User: An arginine stands out among the alanines and leucines of this helical site, on the co-chaperone DjlA N-terminal domain-containing protein from Myxococcota. How does an antibody Fv meet it?

Target: MPHPQAMSMLRILAGLSWSDGVLAESERANLERLIGATALDDDERARASAWLSEAVVFDEKLVADLSENQRLATYQAAVRLAIGDLDLAEAERAFLEELRQALDIDADTAREIADGVSRPTG

Starting Fv: VH: QVQLVESGGGLVKPGGSLRLSCAASGFSFSLSTMSWVRQAPGKGLEWVGRIQNKYNSYTTDYAAPVKGRFTFSRDDSKNTLYLQMSSLKTEDTALYYCTTEDWLFDFIPGGLEYWGQGTLVTVSS VL: DIQMTQSPSSLSASVGDRVTITCRASQSISQALNWYQQKPGKAPKFLIYAASNLAGGVPSRFRGSGSGTDFTLTISSLQPEDFATYYCQQYYNYPLTFGQGTKVEIK

A model of the two together, with the target as the first chain:
Amino acid sequence: MPHPQAMSMLRILAGLSWSDGVLAESERANLERLIGATALDDDERARASAWLSEAVVFDEKLVADLSENQRLATYQAAVRLAIGDLDLAEAERAFLEELRQALDIDADTAREIADGVSRPTG
Amino acid sequence: QVQLVESGGGLVKPGGSLRLSCAASGFSFSLSTMSWVRQAPGKGLEWVGRIQNKYNSYTTDYAAPVKGRFTFSRDDSKNTLYLQMSSLKTEDTALYYCTTEDWLFDFIPGGLEYWGQGTLVTVSS
Amino acid sequence: DIQMTQSPSSLSASVGDRVTITCRASQSISQALNWYQQKPGKAPKFLIYAASNLAGGVPSRFRGSGSGTDFTLTISSLQPEDFATYYCQQYYNYPLTFGQGTKVEIK
């Protein structure tokens, strides 16, 4: 079953992860885990997997396709993946702030999400 | 550490009602989708339903056998999930587990990552 | 609803054996399959997600594989703590559904 909102959410994360045409290894690993876990059909999986090796440009139109909850879920996923890394480098903080702004999430809500995320991933 | 503790199980007659509780700690309960899963004695696992978080307007989904008889609710200020059961049948006899259903927040819905130890509901004449 | 059929329903094995459990979905579920381990008197433990990814703290002797309708869980060298019942579970569509379970017993 195609999941068009899932592809939009993954595309947004990929586009921001490829900032300046560079995909950091921690961000690549996080994207790979997320893509692998998402319920995608074969065509969607092939397209999303290509984003791990081919630079992706952020497209703000994808945010317009997301509901408020889907924007919040996208940010929550990014925060959880960053914290599960156990190394919150300056680049990861900058990425999360860029993502927050791109998703149009106010700073208080983003802080609530970050404070509430406590479950490490494997 | 994540902890889920169910309570409120017991013996009830067919047609009766019972309210189960699940006390949560060690994670952001208010951001989580929560589920109930049951296991009849000596049998397998059966998903009962879920209640989504406040950003999904607390939307609920129920498995067909319980729809119309079971009602989920939650109190985020108390980190507590509730299951109100009514019109109970003998086939509802099971150990009821409270679970988290959202691994990576909606990207993997139905990933039942953390489980309580369950509370036993016995429906018998 | 998507029906999940596990086989075998039970098996006996010795420590060190290679054990394979299969799970078949009634329709394609892509890779949207989880595995759980349940020991007697305990809650299920999240073991594998998305067909092949180990959950945190799960030993590397566990391996999941498959896509579409046919999936396997393999334990490469069975240990005493691996005697349990294993469940597959699909998350492709609601309602979430489990296989009937496979009990792995000591021979």
């Amino acid at each position: 079953m195609p999941h068009p909102q899932a592809m939009s959410m993954l595309r947004i994360l990929a586009g921001l992860s490829w900032s300046d045409g560079v995909l950091a290894e921690s961000e690549r690993a996080n994207l790979e885990r997320l893509i692998g876990a998402t319920a995608l059909d074969d065509d969607e999986r092939a397209r999303a997997s290509a984003w791990l090796s081919e630079a992706v440009v952020f497209d703000e139109k994808l945010v317009a396709d997301l509901s408020e909850n889907q924007r919040l879920a996208t940010y929550q996923a990014a925060v959880r993946l960053a914290i599960g890394d156990l190394d919150l480098a300056e680049a990861e903080r900058a990425f999360l702030e860029e993502l927050r702004q791109a998703l149009d999430i106010d700073a208080d809500t983003a802080r609530e999400i970050a404070d509430g995320v406590s479950r490490p991933t494997g | 550490q994540v902890q889920l503790v169910e309570s409120g199980g017991g013996l009830v007659k067919p047609g009766g009602s019972l309210r189960l509780s699940c006390a949560a700690s060690g994670f952001s309960f208010s951001l989580s989708t929560m589920s109930w899963v049951r296991q009849a004695p000596g049998k397998g696992l059966e998903w009962v339903g879920r209640i989504q978080n406040k950003y999904n307007s607390y939307t609920t989904d129920y498995a067909a056998p319980v729809k119309g008889r079971f009602t989920f609710s939650r109190d985020d200020s108390k980190n507590t999930l509730y299951l109100q059961m009514s019109s109970l049948k003998t086939e509802d006899t099971a150990l009821y587990y409270c679970t988290t259903e959202d691994w990576l927040f909606d990207f993997i819905p139905g990933g039942l990552e953390y489980w309580g130890q369950g509370t036993l509901v016995t429906v018998s004449s | 609803d998507i029906q999940m059929t596990q086989s075998p329903s039970s098996l006996s094995a010795s420590v060190g054996d290679r054990v394979t459990i299969t799970c078949r979905a009634s329709q394609s579920i892509s890779q949207a399959l989880n595995w759980y381990q349940q020991k007697p008197g305990k809650a299920p433990k999240f073991l594998i997600y998305a067909a092949s990814n180990l959950a945190g703290g799960v030993p590397s002797r566990f391996r999941g594989s498959g896509s579409g309708t046919d999936f396997t869980l393999t334990i490469s060298s069975l240990q005493p703590e691996d005697f349990a019942t294993y469940y597959c579970q699909q998350y492709y569509n609601y309602p979430l559904t489990f296989g009937q379970g496979t009990k792995v017993e000591i021979k």

Expert: That is target Arg80, which starts out touching HC Leu104 and forming a salt bridge with HC Glu113. HC and LC mark the binder's heavy and light chains, each numbered sequentially. Every structure and outcome here comes from prediction, with nothing measured at the bench. Each step is compared with the reference, the best design so far.

User: What does HC p.Tyr55Asp do in CDR-H2?

Expert: Predicted affinity is lower. The tyrosine rests against target Asn69 and Leu72. Aspartate keeps Asn69 and hydrogen-bonds to target Ser67, but loses Leu72, and the pose shifts. A short, charged side chain is probably a poor substitute for a ring beside leucine.

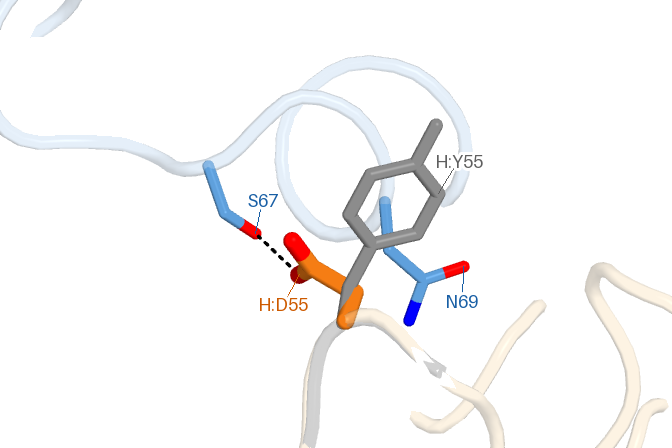
HC p.Tyr55Asp near target Ser67 and Asn69, with the old binder overlaid on the new pose, the old side chain gray, the new one orange and target residues blue. Only one of the repeated predictions is pictured each time, with dashes for its possible hydrogen bonds; the text follows the consensus of the predictions, so the two can differ.

User: And HC p.Tyr114Trp, in CDR-H3?

Expert: It scores about level with the reference. Tyrosine lies against target Arg119, whereas tryptophan finds no lasting partner. The salt bridge to target Arg80 also goes, so neither contact appears essential.

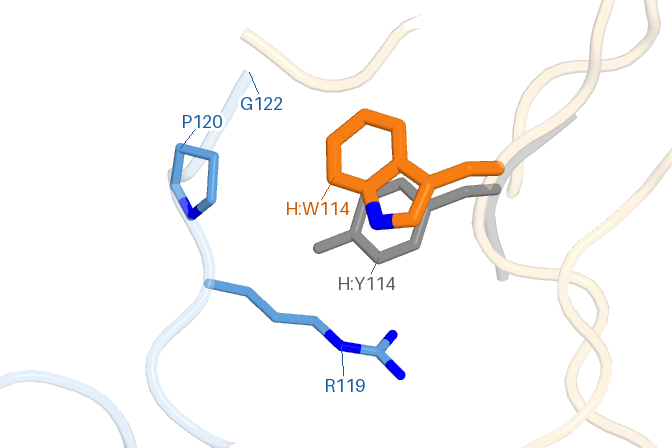
HC p.Tyr114Trp with target Arg119, Pro120 and Gly122.

User: How does HC p.Ser28Leu fare in CDR-H1?

Expert: The modelled interface deteriorates. Leucine touches target Gly116 and Val117, but the backbone hydrogen bond that serine makes with Gly116 disappears, as does the contact of HC Leu31 with target Ile113. The added bulk may keep the two backbones apart.

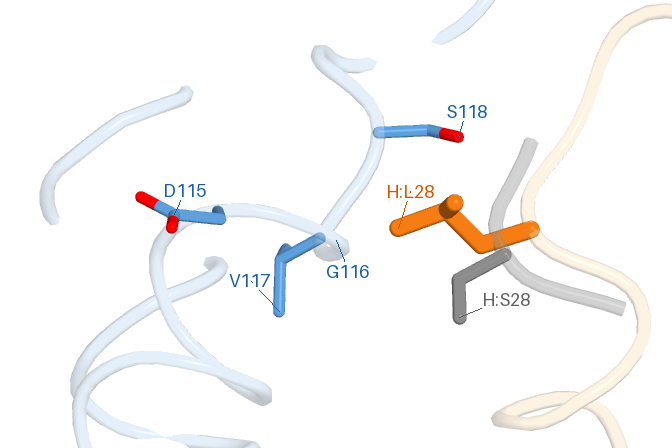
HC p.Ser28Leu with target Asp115, Gly116, Val117 and Ser118.

User: What about LC p.Ser30Lys, in CDR-L1?

Expert: This replacement is computed to be unfavorable. Serine hydrogen-bonds to the backbone of target Leu40, while lysine lies against target Asp41 without a salt bridge. New hydrogen bonds form elsewhere, but LC Ala32 leaves target Ala39 and LC Tyr91 loses its bond to the target Ala37 backbone. A small polar residue seems to fit this loop better.

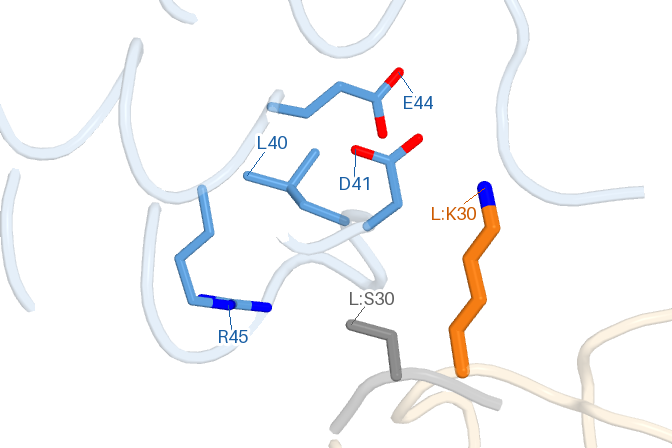
LC p.Ser30Lys with target Leu40, Asp41, Glu44 and Arg45.

User: What happens with LC p.Ala50Gln, in CDR-L2?

Expert: It scores far below the reference. Alanine sits against target Ala37, and with glutamine the complex cannot be placed reliably. There are no new contacts to interpret, though a longer polar side chain plausibly lacks room here.

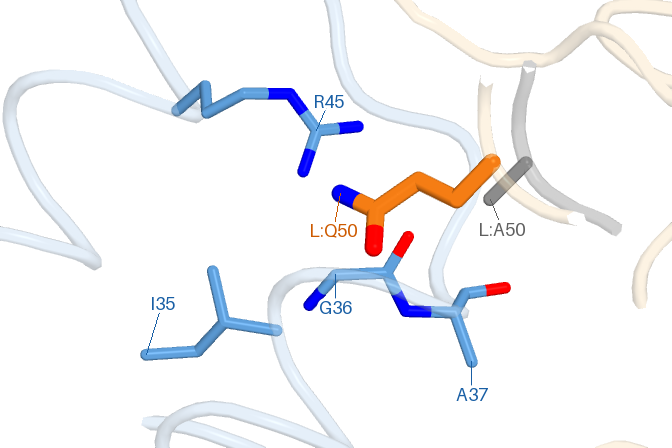
LC p.Ala50Gln with target Ile35, Gly36, Ala37 and Arg45.

User: How does HC p.Tyr55Arg compare?

Expert: It is inferior by the score. Arginine stays against target Asn69, bonds to it through the backbone and adds a hydrogen bond to target Gln76. Like aspartate, however, it gives up target Leu72. With either charge falling short, the ring's nonpolar surface is probably what matters.

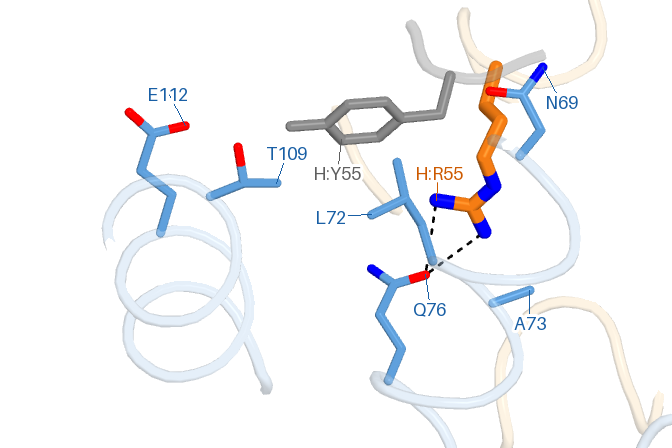
HC p.Tyr55Arg with target Asn69, Leu72, Ala73, Gln76, Thr109 and Glu112.

User: What comes of HC p.Gly26Gln, in CDR-H1?

Expert: Predicted affinity is essentially unchanged. Glycine's backbone hydrogen bond to target Ser118 is lost, and glutamine makes no stable contact. The target Arg80 salt bridge and the HC Leu31 contact with target Ile113 also vanish, suggesting that all are dispensable in this pose.

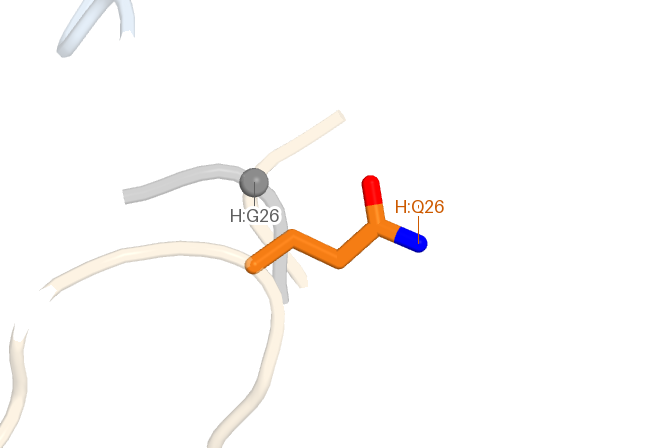
HC p.Gly26Gln, with no target residue near enough to draw.

User: And next door, HC p.Phe27Ile?

Expert: The modelled interface holds roughly steady. Phenylalanine only grazes target Gly116 and Ser118, so little is forfeited when isoleucine loses touch. Elsewhere, HC Asp102 gains a salt bridge to target Arg80 and HC Leu104 leaves target Leu81.

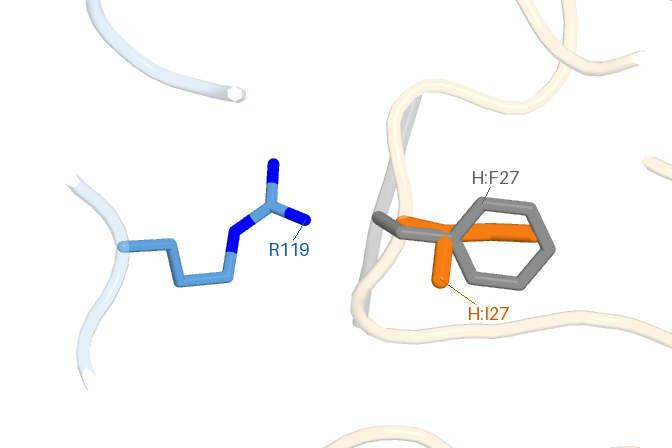
HC p.Phe27Ile near target Arg119, with the old binder overlaid on the new pose.

User: What does LC p.Tyr92Lys do in CDR-L3?

Expert: The design scores below the reference. Tyrosine brushes target Met1 and Ala39, and lysine does likewise, also skimming target Pro2. HC Phe107 loses target Leu13, but that also happens with HC p.Tyr114Trp at no evident cost, so the contacts leave the decline unexplained.

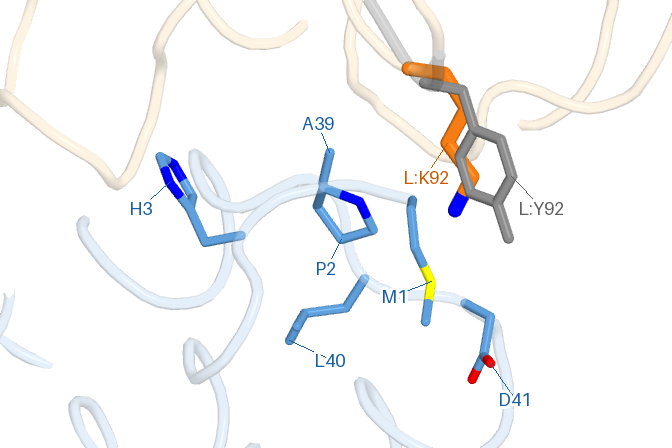
LC p.Tyr92Lys with target Met1, Pro2, His3, Ala39, Leu40 and Asp41.

User: How about its neighbor, LC p.Asn93Arg?

Expert: It is computed to be about neutral. Both side chains make only glancing contact with target Met1, so the added charge apparently has little to act on.

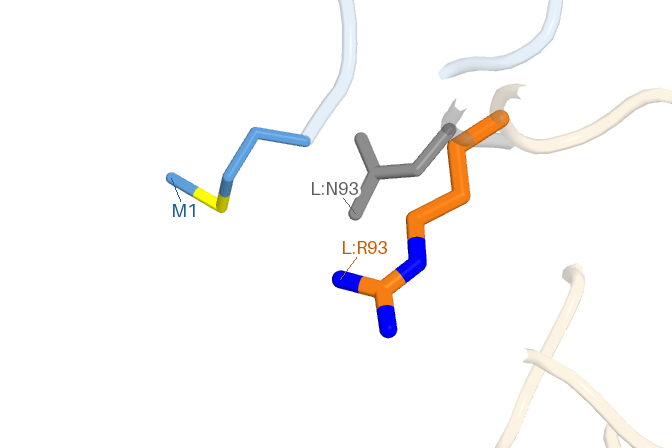
LC p.Asn93Arg with target Met1.

User: What follows from HC p.Leu112Ile, in CDR-H3?

Expert: Predicted affinity is higher, and this design becomes the reference. Neither side chain has a stable target contact, yet the pose shifts. HC Phe105 gains target Leu34 and Leu81, and HC Tyr55 reaches target Ile113, while HC Leu104 leaves target Arg80 and Leu81. Isoleucine branches closer to the backbone, which may reshape the loop and change which hydrophobic residues face the helices.

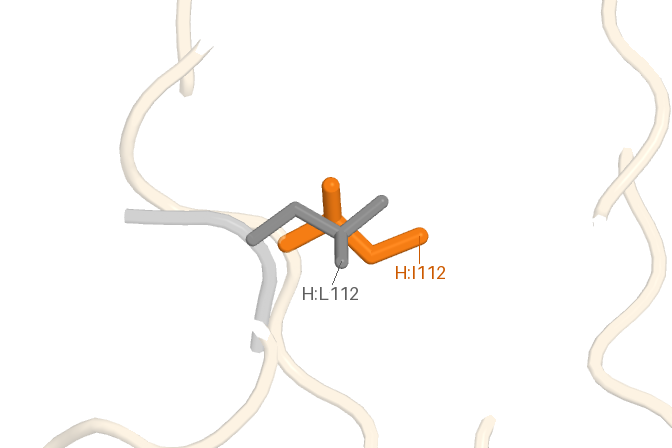
HC p.Leu112Ile, with no target residue within drawing range.

User: With that isoleucine kept, what does HC p.Gly111Ser do?

Expert: The result is inferior by the score. This CDR-H3 position has no regular target partner before or after, but the pose moves. HC Tyr55 gains target Glu68 and Asn69 and HC Asn53 bonds to Asn69, while HC Lys54 and HC Tyr55 lose their bonds to target Glu112. The loop may need a backbone shape that glycine adopts more easily.

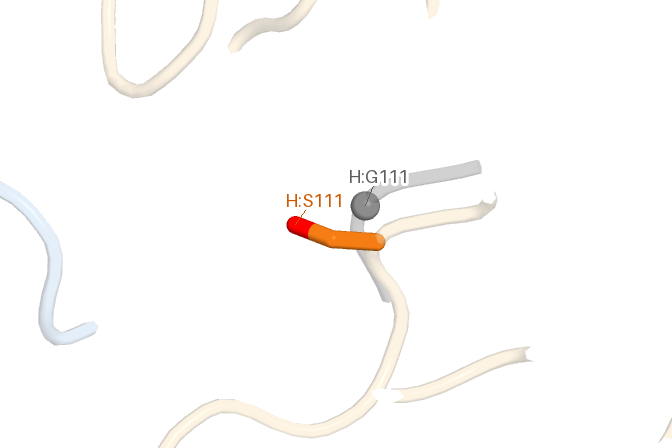
HC p.Gly111Ser, with no target residue close enough to show.

User: And HC p.Thr33Ser, in CDR-H1?

Expert: The modelled interface deteriorates. Neither residue holds on to the target, but the pose changes. HC Ser28 and HC Leu31 leave target Gly116, and HC Lys54 loses its salt bridge to target Glu112, although the one to target Arg80 returns. Threonine's methyl group may help support the binder's own loops.

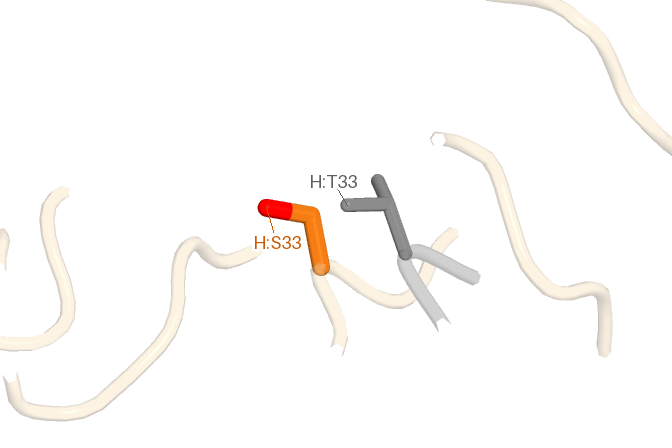
HC p.Thr33Ser, with no target residue nearby to draw.

User: How does HC p.Glu101Gly turn out, in CDR-H3?

Expert: It is superior by the score and becomes the reference, with HC Ile112 retained. Neither glutamate nor glycine engages the target consistently. In the shifted pose, HC Leu31 moves from target Gly116 to Glu112, HC Asn53 bonds to target Asn69, and HC Tyr55 gains target Glu68. Similar changes accompany the previous two steps, so they cannot alone explain the gain. Removing a charged side chain and freeing the backbone may let CDR-H3 settle better.

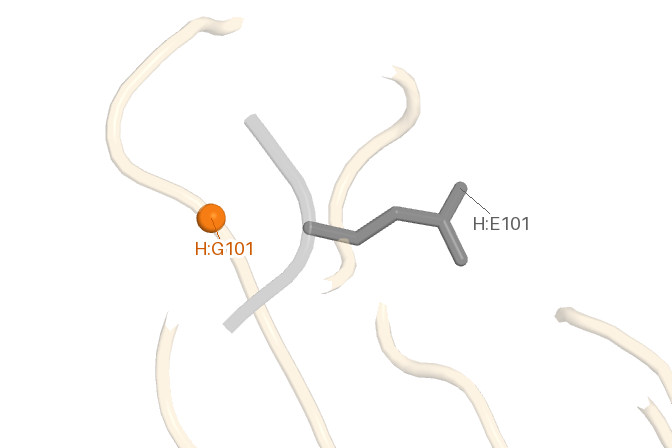
HC p.Glu101Gly, with no target residue in range to draw.

User: What is the effect of LC p.Tyr91Ala, in CDR-L3?

Expert: Predicted affinity is much lower. Tyrosine hydrogen-bonds to the backbone of target Ala37 and presses against target Ala39, which alanine scarcely reaches. The pose shifts, and HC Asp102 loses its backbone bonds to target Gln76 and Arg80. With both a ring and a hydroxyl, the tyrosine probably anchors the wider interface.

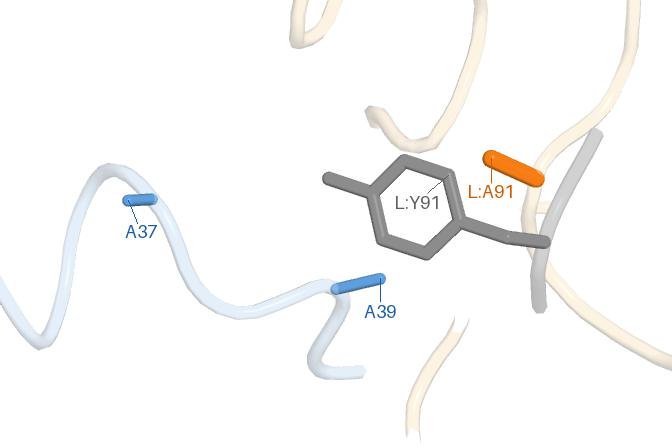
LC p.Tyr91Ala with target Ala37 and Ala39.

User: And HC p.Phe107Tyr, in CDR-H3?

Expert: It is computed to be strongly unfavorable. In the reference, phenylalanine lies against target His3 and Ala39 and shares a backbone hydrogen bond with Ala39. Tyrosine instead meets target Met9 and Gln70, bonding to the latter. As the pose shifts, HC Asn53 loses target Asn69 and HC Tyr55 loses target Glu68. The hydroxyl may be hard to accommodate in the old position, displacing the loop.

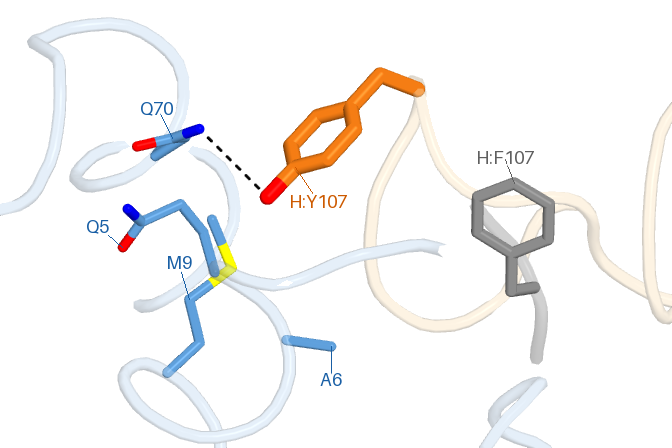
HC p.Phe107Tyr near target Gln5, Ala6, Met9 and Gln70, with the old binder overlaid on the new pose.

User: Which design is best overall?

Expert: The one carrying HC p.Glu101Gly/p.Leu112Ile. It scores far above the start, and its interface is predicted with moderate confidence.

Final Fv: VH: QVQLVESGGGLVKPGGSLRLSCAASGFSFSLSTMSWVRQAPGKGLEWVGRIQNKYNSYTTDYAAPVKGRFTFSRDDSKNTLYLQMSSLKTEDTALYYCTTGDWLFDFIPGGIEYWGQGTLVTVSS VL: DIQMTQSPSSLSASVGDRVTITCRASQSISQALNWYQQKPGKAPKFLIYAASNLAGGVPSRFRGSGSGTDFTLTISSLQPEDFATYYCQQYYNYPLTFGQGTKVEIK

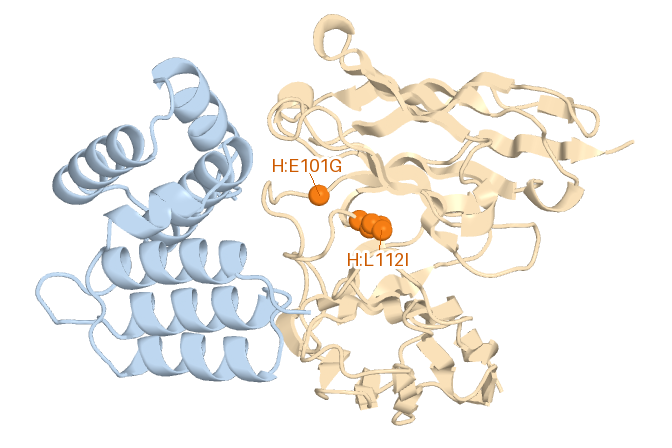
The whole final complex, with the target pale blue, the binder pale orange and the changed side chains as orange spheres.

User: What does this target want from a binder?

Expert: The predictions favor a hydrophobic CDR-H3 spread across the helices. HC Trp103 covers target Leu34, Ala77 and Arg80, HC Leu104 covers target Leu72, Ala73, Gln76 and Ile113, and HC Phe105 covers a patch including target Ala6, Met9 and Gln70, though no step replaces these three. Target Arg80 ends up bonded to the HC Asp102 backbone, and a salt bridge to it appears optional.

Around target Ala37 to Leu40, they favor phenylalanine at HC 107, tyrosine at LC 91 and LC 92, and small side chains at LC 30 and LC 50. Beside target Asn69 and Leu72, HC 55 does best as tyrosine. Away from direct contact, glycine at HC 101 and HC 111, isoleucine at HC 112 and threonine at HC 33 are preferred, probably for loop shape.

They disfavor charge at HC 55, lysine at LC 30 or LC 92, bulk at HC 28 or LC 50, trimming LC Tyr91, and adding a hydroxyl to HC Phe107.